Researcher: The target is urease subunit gamma: MELTPREKDKLLLFTAALVAERRLARGLKLNYPESVALISAFIMEGARDGKSVASLMEEGRHVLTREQVMEGVPEMIPDIQVEATFPDGSKLVTVHNPII

The starting nanobody, numbered sequentially along its chain, is: EVQLLESGGGLVQPGGSLRLSCAASGRTGGTAIMGWFRQAPGKGREFVATIFWSGIFTYYGDSVKGRFTISRDNSKNTAYLQMNSLRAEDTAVYYCAAARHYTAGYYEEEEYDYWGQGTQVTVSS

Predicted structure:
């Protein structure tokens, strides 16, 4: 069975998010791709769990702190946009300034 | 603000099992890690177990490794502690805890932002 390109992208995203989570448990700071992957996975999984867009936009700003990422990373991510699957359909979720 | 509500405590014989639940309500996306601590009479809080948001990475205190299993169900915003092969020294008030941010200090009670009221577990013949 072959995965669609969209399914492959989601697997890569979730794999990167797991790597990021493992590195945080080791006390390592995340780089730009790791930070984006973890926050994006959080949004996508929350949507599948039925959380509202408004809730995810707020909660996405509390996944990572500045101390948990490499210098300059917060400024590299002014926003994160994710098309996420909710129980009632696909919606765009935008989290502004996700690393405060 | 996240509210944590523990359940499942009680009286059990040595060698028995209990399953604790911790339901999170309120702003539930603020639980990057969830865990359990316990406090026996006259002692400080002891780290029991923690689980990260993904559900994949779990960590245990040495006294409970191999007997306790932590899990979580993010669709229900709930963490579980399955306690097997219970011993008298496991008697304590068990507290659920949660933190908004990840930390490598997951075994330190000071790293947790939210706490439940505690549930009593008594292991006695």
């Amino acid at each position: 069975m072959e995965l669609t390109p969209r399914e492959k992208d989601k697997l890569l995203l979730f794999t990167a998010a797991l790597v990021a989570e493992r590195r945080l448990a080791r006390g390592l700071k995340l780089n730009y791709p790791e930070s984006v992957a973890l926050i994006s996975a959080f949004i996508m999984e929350g949507a599948r769990d039925g959380k509202s867009v408004a809730s995810l936009m707020e909660e996405g700003r509390h996944v990572l702190t500045r101390e948990q990422v490499m210098e300059g990373v917060p400024e590299m991510i002014p926003d994160i946009q994710v098309e996420a699957t909710f129980p009632d359909g696909s919606k765009l979720v935008t989290v502004h300034n996700p690393i405060i | 603000e996240v509210q944590l509500l523990e359940s499942g405590g009680g009286l059990v014989q040595p060698g028995g099992s209990l399953r604790l639940s911790c339901a999170a309500s309120g702003r539930t996306g603020g639980t990057a890690i969830m865990g359990w601590f316990r406090q026996a009479p006259g002692k400080g809080r002891e780290f029991v177990a923690t689980i990260f948001w993904s559900g994949i990475f779990t960590y245990y205190g040495d006294s409970v490794k191999g007997r306790f299993t932590i899990s979580r169900d993010n669709s229900k915003n709930t963490a579980y502690l399955q306690m097997n092969s219970l011993r008298a020294e496991d008697t304590a008030v068990y507290y659920c805890a949660a933190a908004r941010h990840y930390t490598a200090g997951y075994y330190e009670e000071e790293e947790y932002d939210y706490w439940g009221q505690g549930t009593q577990v008594t292991v006695s013949s």

Modeller: All structures and binding outcomes here are computational estimates, and none has been measured.

Researcher: What happens to binding if we go with G29Y+F52S+R100G in the binder?

Modeller: Predicted binding gets much weaker. In the starting binder, F52 in CDR2 rests against target E21 and A25, R100 in CDR3 lies against and hydrogen-bonds to target H62, and G29 in CDR1 grazes target K51 and E59. The variant loses two large contacting side chains, gains bulk at a glycine and has no reliable pose. Any of the three mutations could be responsible, and the start remains the running best.

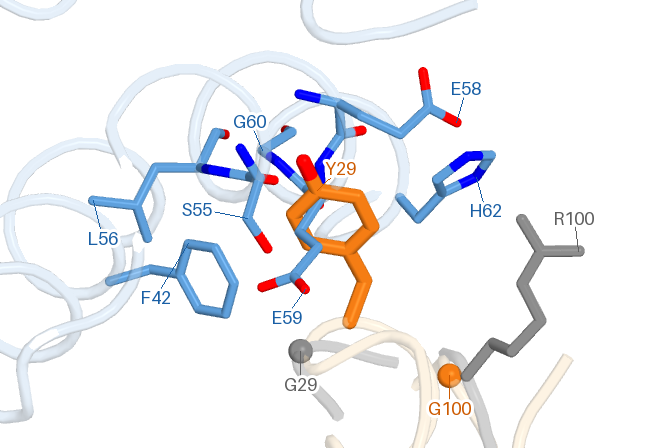
G29Y and R100G overlaid on the earlier pose near target E58, E59 and H62, with old side chains gray, new ones orange and target residues blue. Only one of the repeated predictions is pictured each time, with dashes for its possible hydrogen bonds; a bond that most other predictions lack is treated as absent in the text.

Researcher: Does S54V+F57G+Y102K improve binding, or is it a liability?

Modeller: It's a major predicted liability, so it is dropped. Binder S54 and Y102 both hydrogen-bond to target E21. The tyrosine also lies against target L24 and L38 and makes a backbone hydrogen bond with target Q68, while binder F57 covers target L18, E21 and R22. The variant cannot be placed with confidence, plausibly because it loses two hydroxyls and two rings at once.

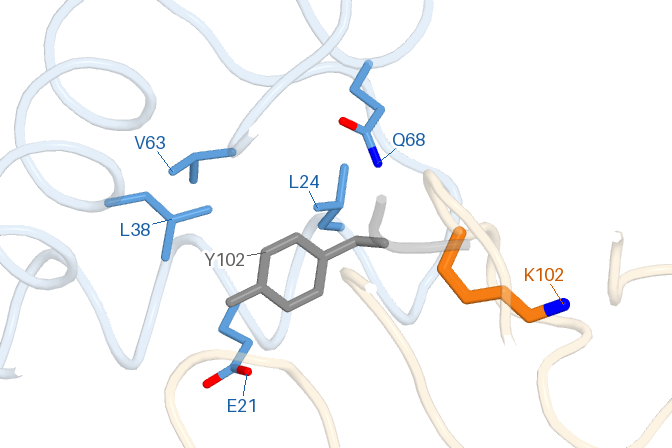
Y102K among target E21, L24, L38, V63 and Q68.

Researcher: Does F52L+Y59F+H101N hurt binding?

Modeller: Yes, it badly hurts predicted binding and isn't kept. Leucine replaces the ring against target E21 and A25, binder Y59 loses its hydroxyl at the fringe of target A25, and asparagine replaces the histidine resting on target T65. With no dependable pose, I can't divide the blame.

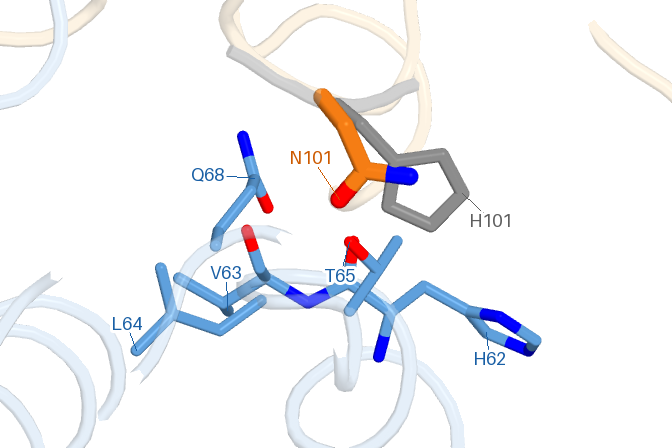
H101N overlaid on the earlier pose, near target H62, T65 and Q68.

Researcher: What happens with F57V alone?

Modeller: Predicted binding improves. The phenylalanine spans target L18, E21 and R22, whereas valine settles against just R22. Fewer contacts don't readily explain a gain, though a compact side chain may fit more easily beside this helix. F57V enters the running best.

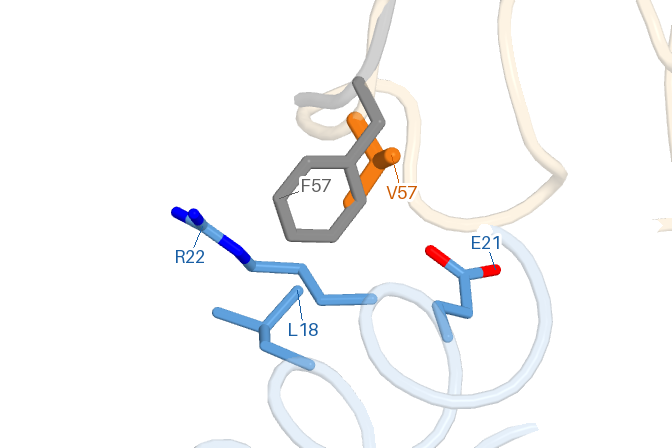
F57V beside target L18, E21 and R22.

Researcher: Is G30R an improvement or a liability?

Modeller: It improves modelled binding. Binder G30 in CDR1 has no lasting contact, but arginine forms a salt bridge with target E58, lies along target E59 and H62, and hydrogen-bonds to that histidine. A long, positive side chain appears well suited to this acidic stretch of helix. The running best now carries G30R+F57V.

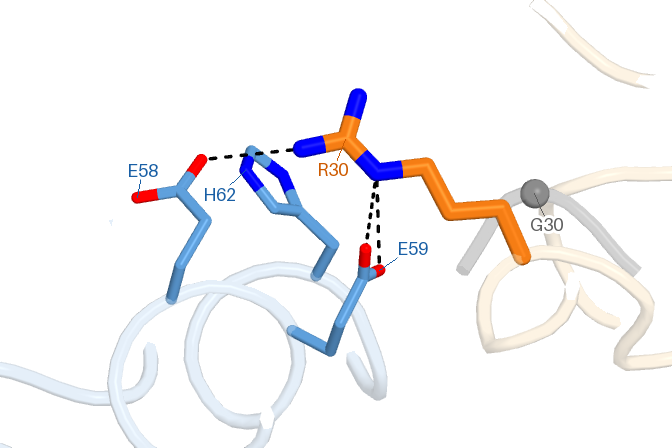
G30R with target E58, E59 and H62.

Researcher: Does Y106N hurt binding?

Modeller: Yes, predicted binding falls sharply. Binder Y106 in CDR3 only brushes target A25, and asparagine makes no stable contact, while binder H101 gains a hydrogen bond to the backbone of target H62. These small shifts don't account for so large a loss; perhaps the ring supports the loop's shape. The tyrosine stays.

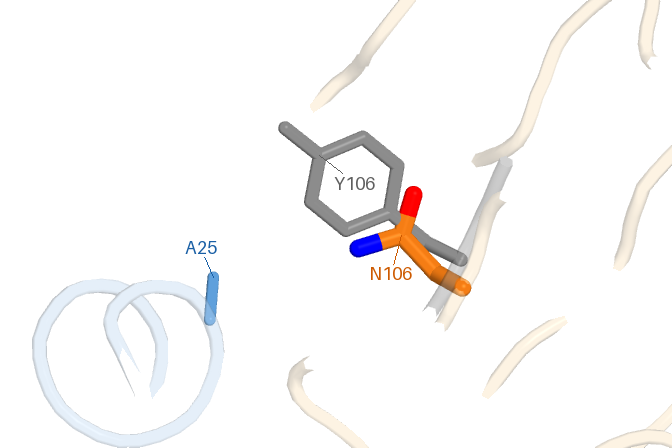
Y106N near target A25.

Researcher: What happens to binding if we go with F52L+Y102F?

Modeller: It is predicted to get much weaker, so neither is kept. Both side chains remain hydrophobic, yet no convincing pose emerges. Binder position 52 loses its flat ring against target E21 and A25, and position 102 loses the hydroxyl that can hydrogen-bond to target E21. Hydrophobicity alone seems insufficient at one or both sites.

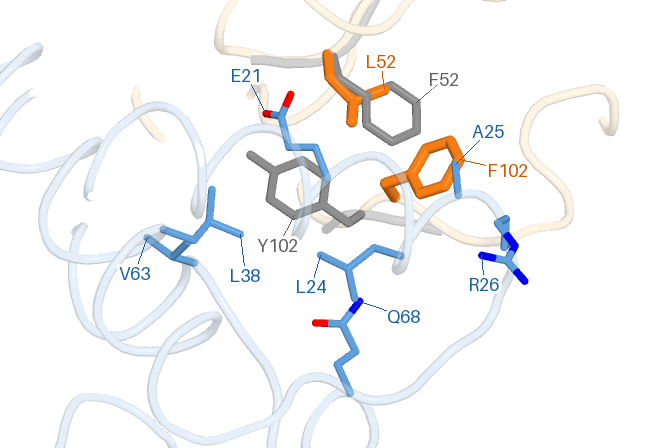
F52L and Y102F overlaid on the earlier pose, with target E21, L24, A25 and L38.

Researcher: Does F52E+A104N help, or is it a liability?

Modeller: It's a severe liability in the predictions and is discarded. Glutamate puts a negative charge where binder F52 meets target E21, which could cause repulsion. Asparagine enlarges binder A104, which skims target L24, A25, R26 and G27. The variant has no trustworthy pose, and the two effects can't be separated.

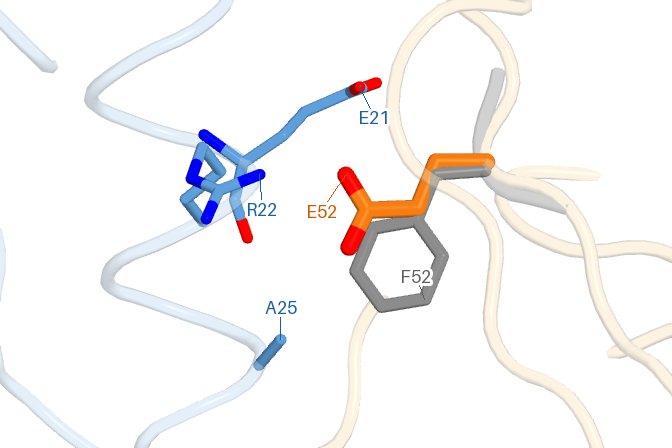
F52E overlaid on the earlier pose, beside target E21, R22 and A25.

Researcher: Does I56V hurt binding?

Modeller: No, predicted binding is essentially unchanged. Both isoleucine and valine sit against target L18, so the extra carbon appears dispensable for that hydrophobic contact. Binder R30 also picks up a hydrogen bond to the backbone of target H62, without evident benefit. The running best keeps I56 at this step.

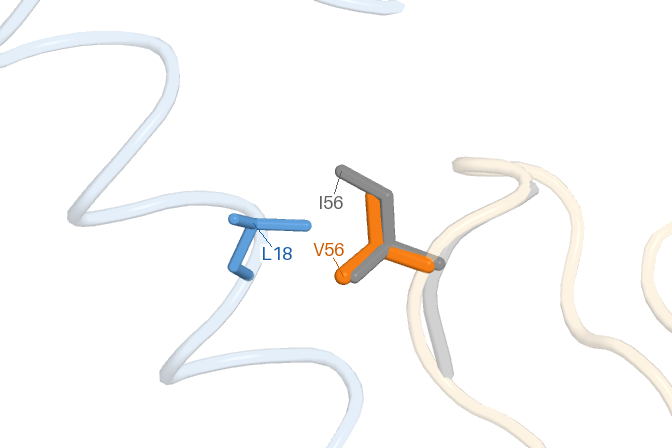
I56V next to target L18.

Researcher: What happens if we go with S54A?

Modeller: Computed binding gets far weaker. Serine hydrogen-bonds to target E21 through both backbone and side chain, and alanine retains only the backbone bond. Since just a hydroxyl is removed, its bond to the carboxylate looks important. The binder keeps S54.

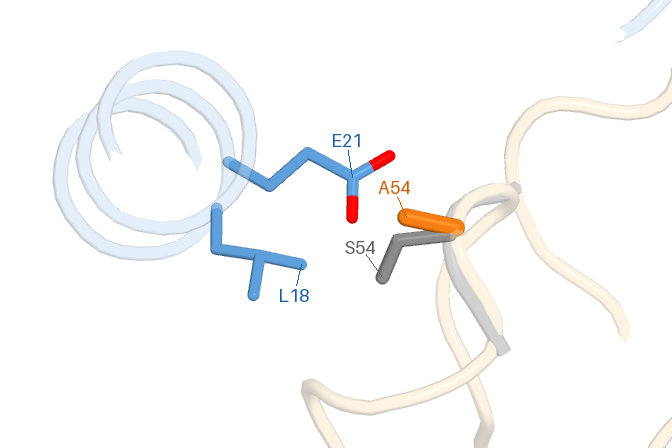
S54A with target L18 and E21.

Researcher: Does I56V+A99G improve binding, or is it a liability?

Modeller: It improves predicted binding. Valine preserves the contact with target L18, and binder position 99 has no persistent contact as either alanine or glycine. Because I56V alone is neutral, the gain points to A99G, at least alongside valine. The contacts don't explain it, though glycine might let CDR3 settle differently. Both mutations join the running best.

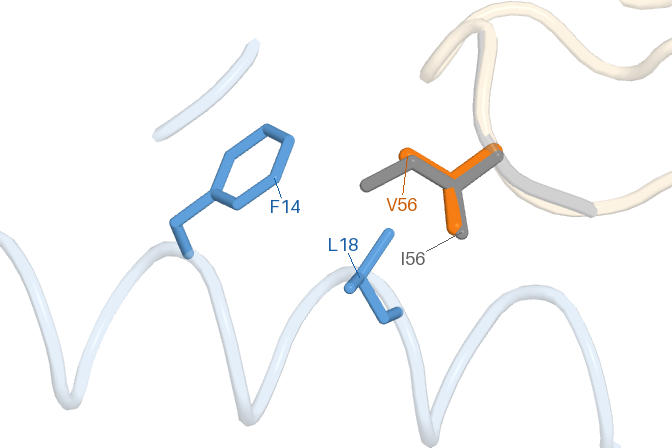
I56V near target F14 and L18.

Researcher: Does E111Y hurt binding?

Modeller: Yes, the predicted loss is large, and the binder keeps E111. Neither residue at this CDR3 position holds a contact with the target, so the interface offers no direct explanation. An effect on loop shape is possible.

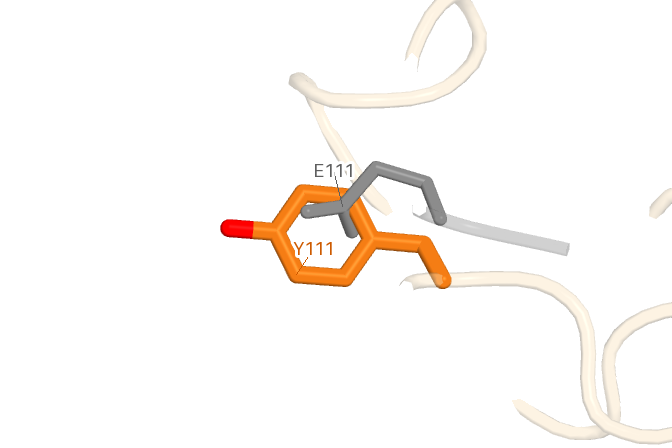
E111Y, with no target residue close enough to draw.

Researcher: What happens to binding with A104S?

Modeller: Very little; the prediction is roughly unchanged. Alanine lightly touches target L24 through G27, where a helix gives way to a loop, and serine rests more firmly on target R26. A small polar side chain seems tolerated, but the running best stays as it is.

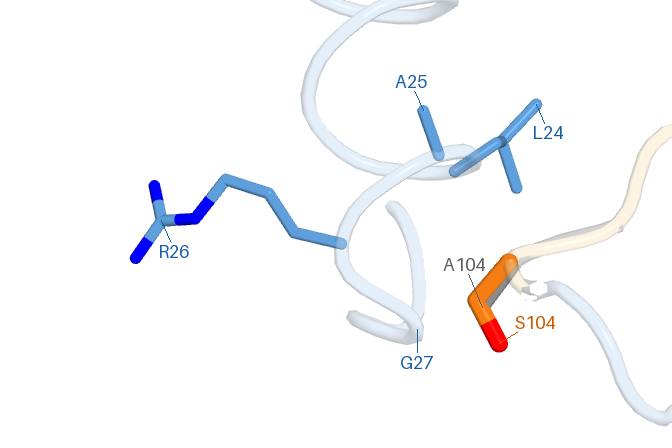
A104S beside target L24, A25, R26 and G27.

Researcher: Is Y102S+A104W an improvement or a liability?

Modeller: It's a large predicted liability and is set aside. Serine is probably too short to replace binder Y102 against target E21, L24 and L38, while tryptophan may crowd the end of the target helix near A25. Either could explain why no reliable pose is found.

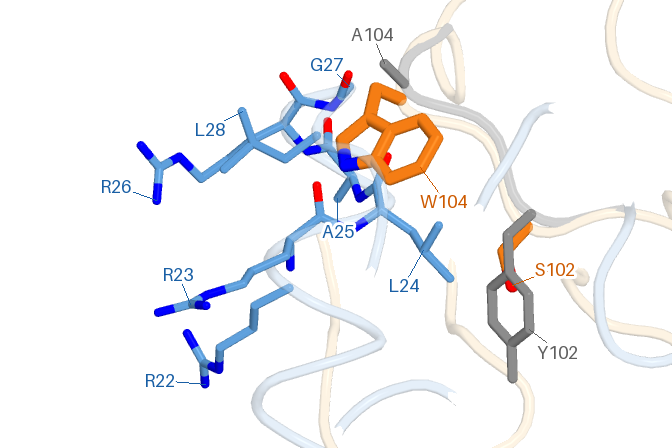
Y102S and A104W overlaid on the earlier pose, along target R22 through L28.

Researcher: Does F52R hurt binding?

Modeller: Yes, it greatly weakens modelled binding. Arginine might look like a partner for target E21, but the variant has no well-defined placement. This step isolates binder position 52, and suggests that the ring's fit over target E21 and A25 matters more than an opposite charge. That agrees with the losses in variants carrying serine, leucine or glutamate there. The phenylalanine stays.

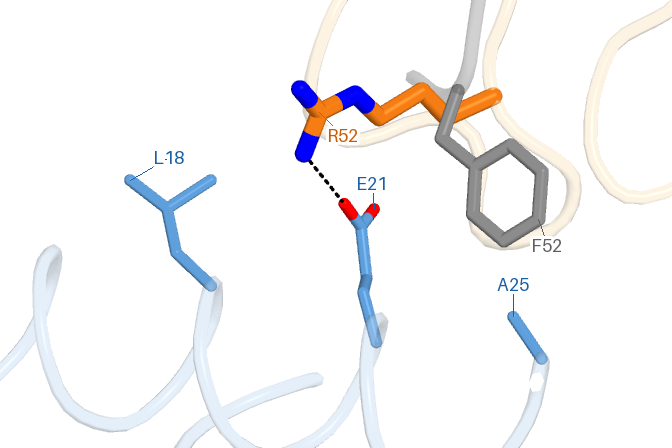
F52R near target L18, E21 and A25.

Researcher: What happens if we go with G29E?

Modeller: Binding is predicted to get much weaker, so the glycine is retained. Binder G29 sits at the edge of target K51 and E59, and with glutamate the pose becomes uncertain. Repulsion from target E59 is possible, but the variant containing G29Y also fares poorly, so limited room or a need for glycine's flexibility would cover both cases.

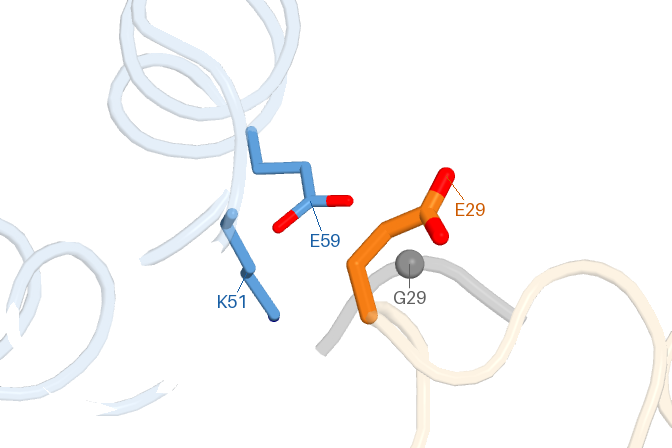
G29E overlaid on the earlier pose, near target K51 and E59.

Researcher: Does T31I+A32L+A104S improve binding, or is it a liability?

Modeller: It improves computed binding, and all three join the running best. Binder T31 and A32 have no steady contacts beforehand. I31 still has none, but L32 reaches the hydrophobic side chains of target F42 and V63, and binder S104 sits against target A25, which alanine only grazes. Since A104S alone is neutral, the leucine's new packing is the likeliest explanation, although no variant separates it from T31I.

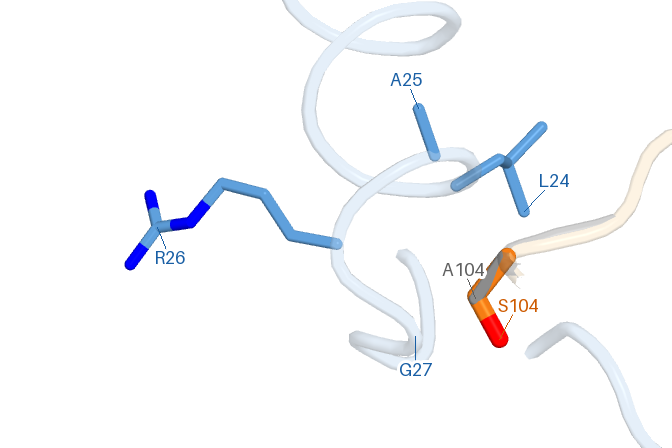
A104S with target L24, A25, R26 and G27.

Researcher: Does Y59D+Y102R hurt binding?

Modeller: Yes, predicted binding suffers heavily, and neither is kept. In the running best, binder Y59 leans on target A25, and binder Y102 contacts target E21, L24, L38 and Q68. Charged replacements probably suit the nonpolar parts of these surfaces poorly, but without a credible pose or separate variants, neither can be singled out.

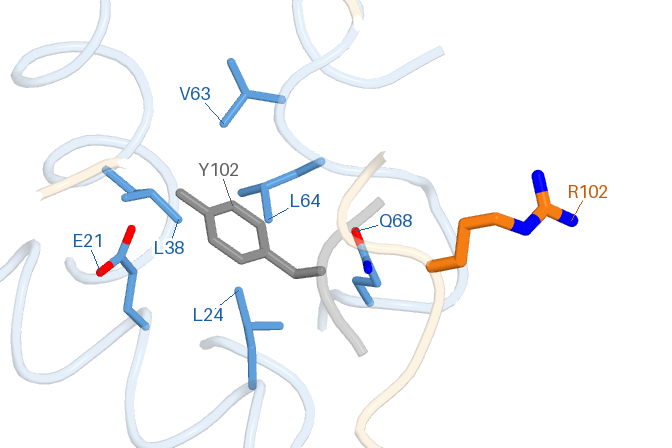
Y102R among target E21, L24, L38 and Q68.

Researcher: Which design comes out best overall?

Modeller: The one carrying G30R+T31I+A32L+I56V+F57V+A99G+A104S. It is predicted to bind far better than the start, with a confidently modelled interface. Its sequence is: EVQLLESGGGLVQPGGSLRLSCAASGRTGRILIMGWFRQAPGKGREFVATIFWSGVVTYYGDSVKGRFTISRDNSKNTAYLQMNSLRAEDTAVYYCAAGRHYTSGYYEEEEYDYWGQGTQVTVSS

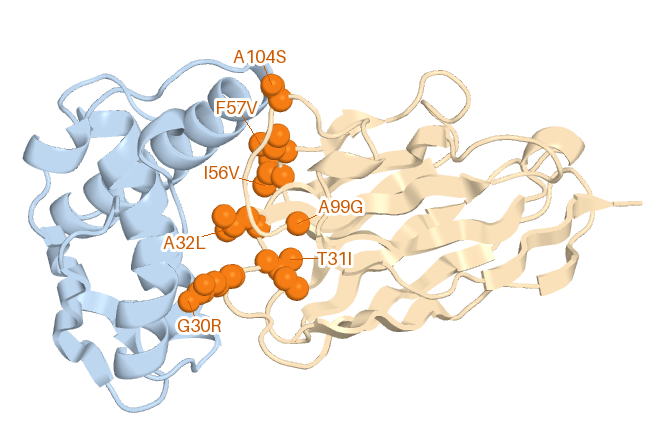
The whole final complex, with the target pale blue, the binder pale orange and side chains that differ from the start as orange spheres.

Researcher: What does this target want from a binder?

Modeller: The predictions favor hydrogen bonds to target E21, surrounded by aromatic packing. That means a serine hydroxyl at binder position 54, phenylalanine at 52 and tyrosine at 102, though 102 is only ever changed alongside other positions. Binder W53, never varied, adds a backbone hydrogen bond to target E21 and lies against target A41, F42 and E45. Binder Y59 and Y106 both end up against target A25.

Around that core, they favor a long positive side chain at binder position 30, reaching target E58 and H62, and probably a hydrophobic one at 32, against target F42 and V63. Compact residues suffice elsewhere in the binder: valine at 56 and 57, alanine or serine at 104, and glycine at 99.

They argue against replacing the binder's F52 ring, removing its S54 hydroxyl or putting a large side chain at G29. They also favor keeping binder Y106 and E111, which show that a residue with little or no target contact can still be costly to change.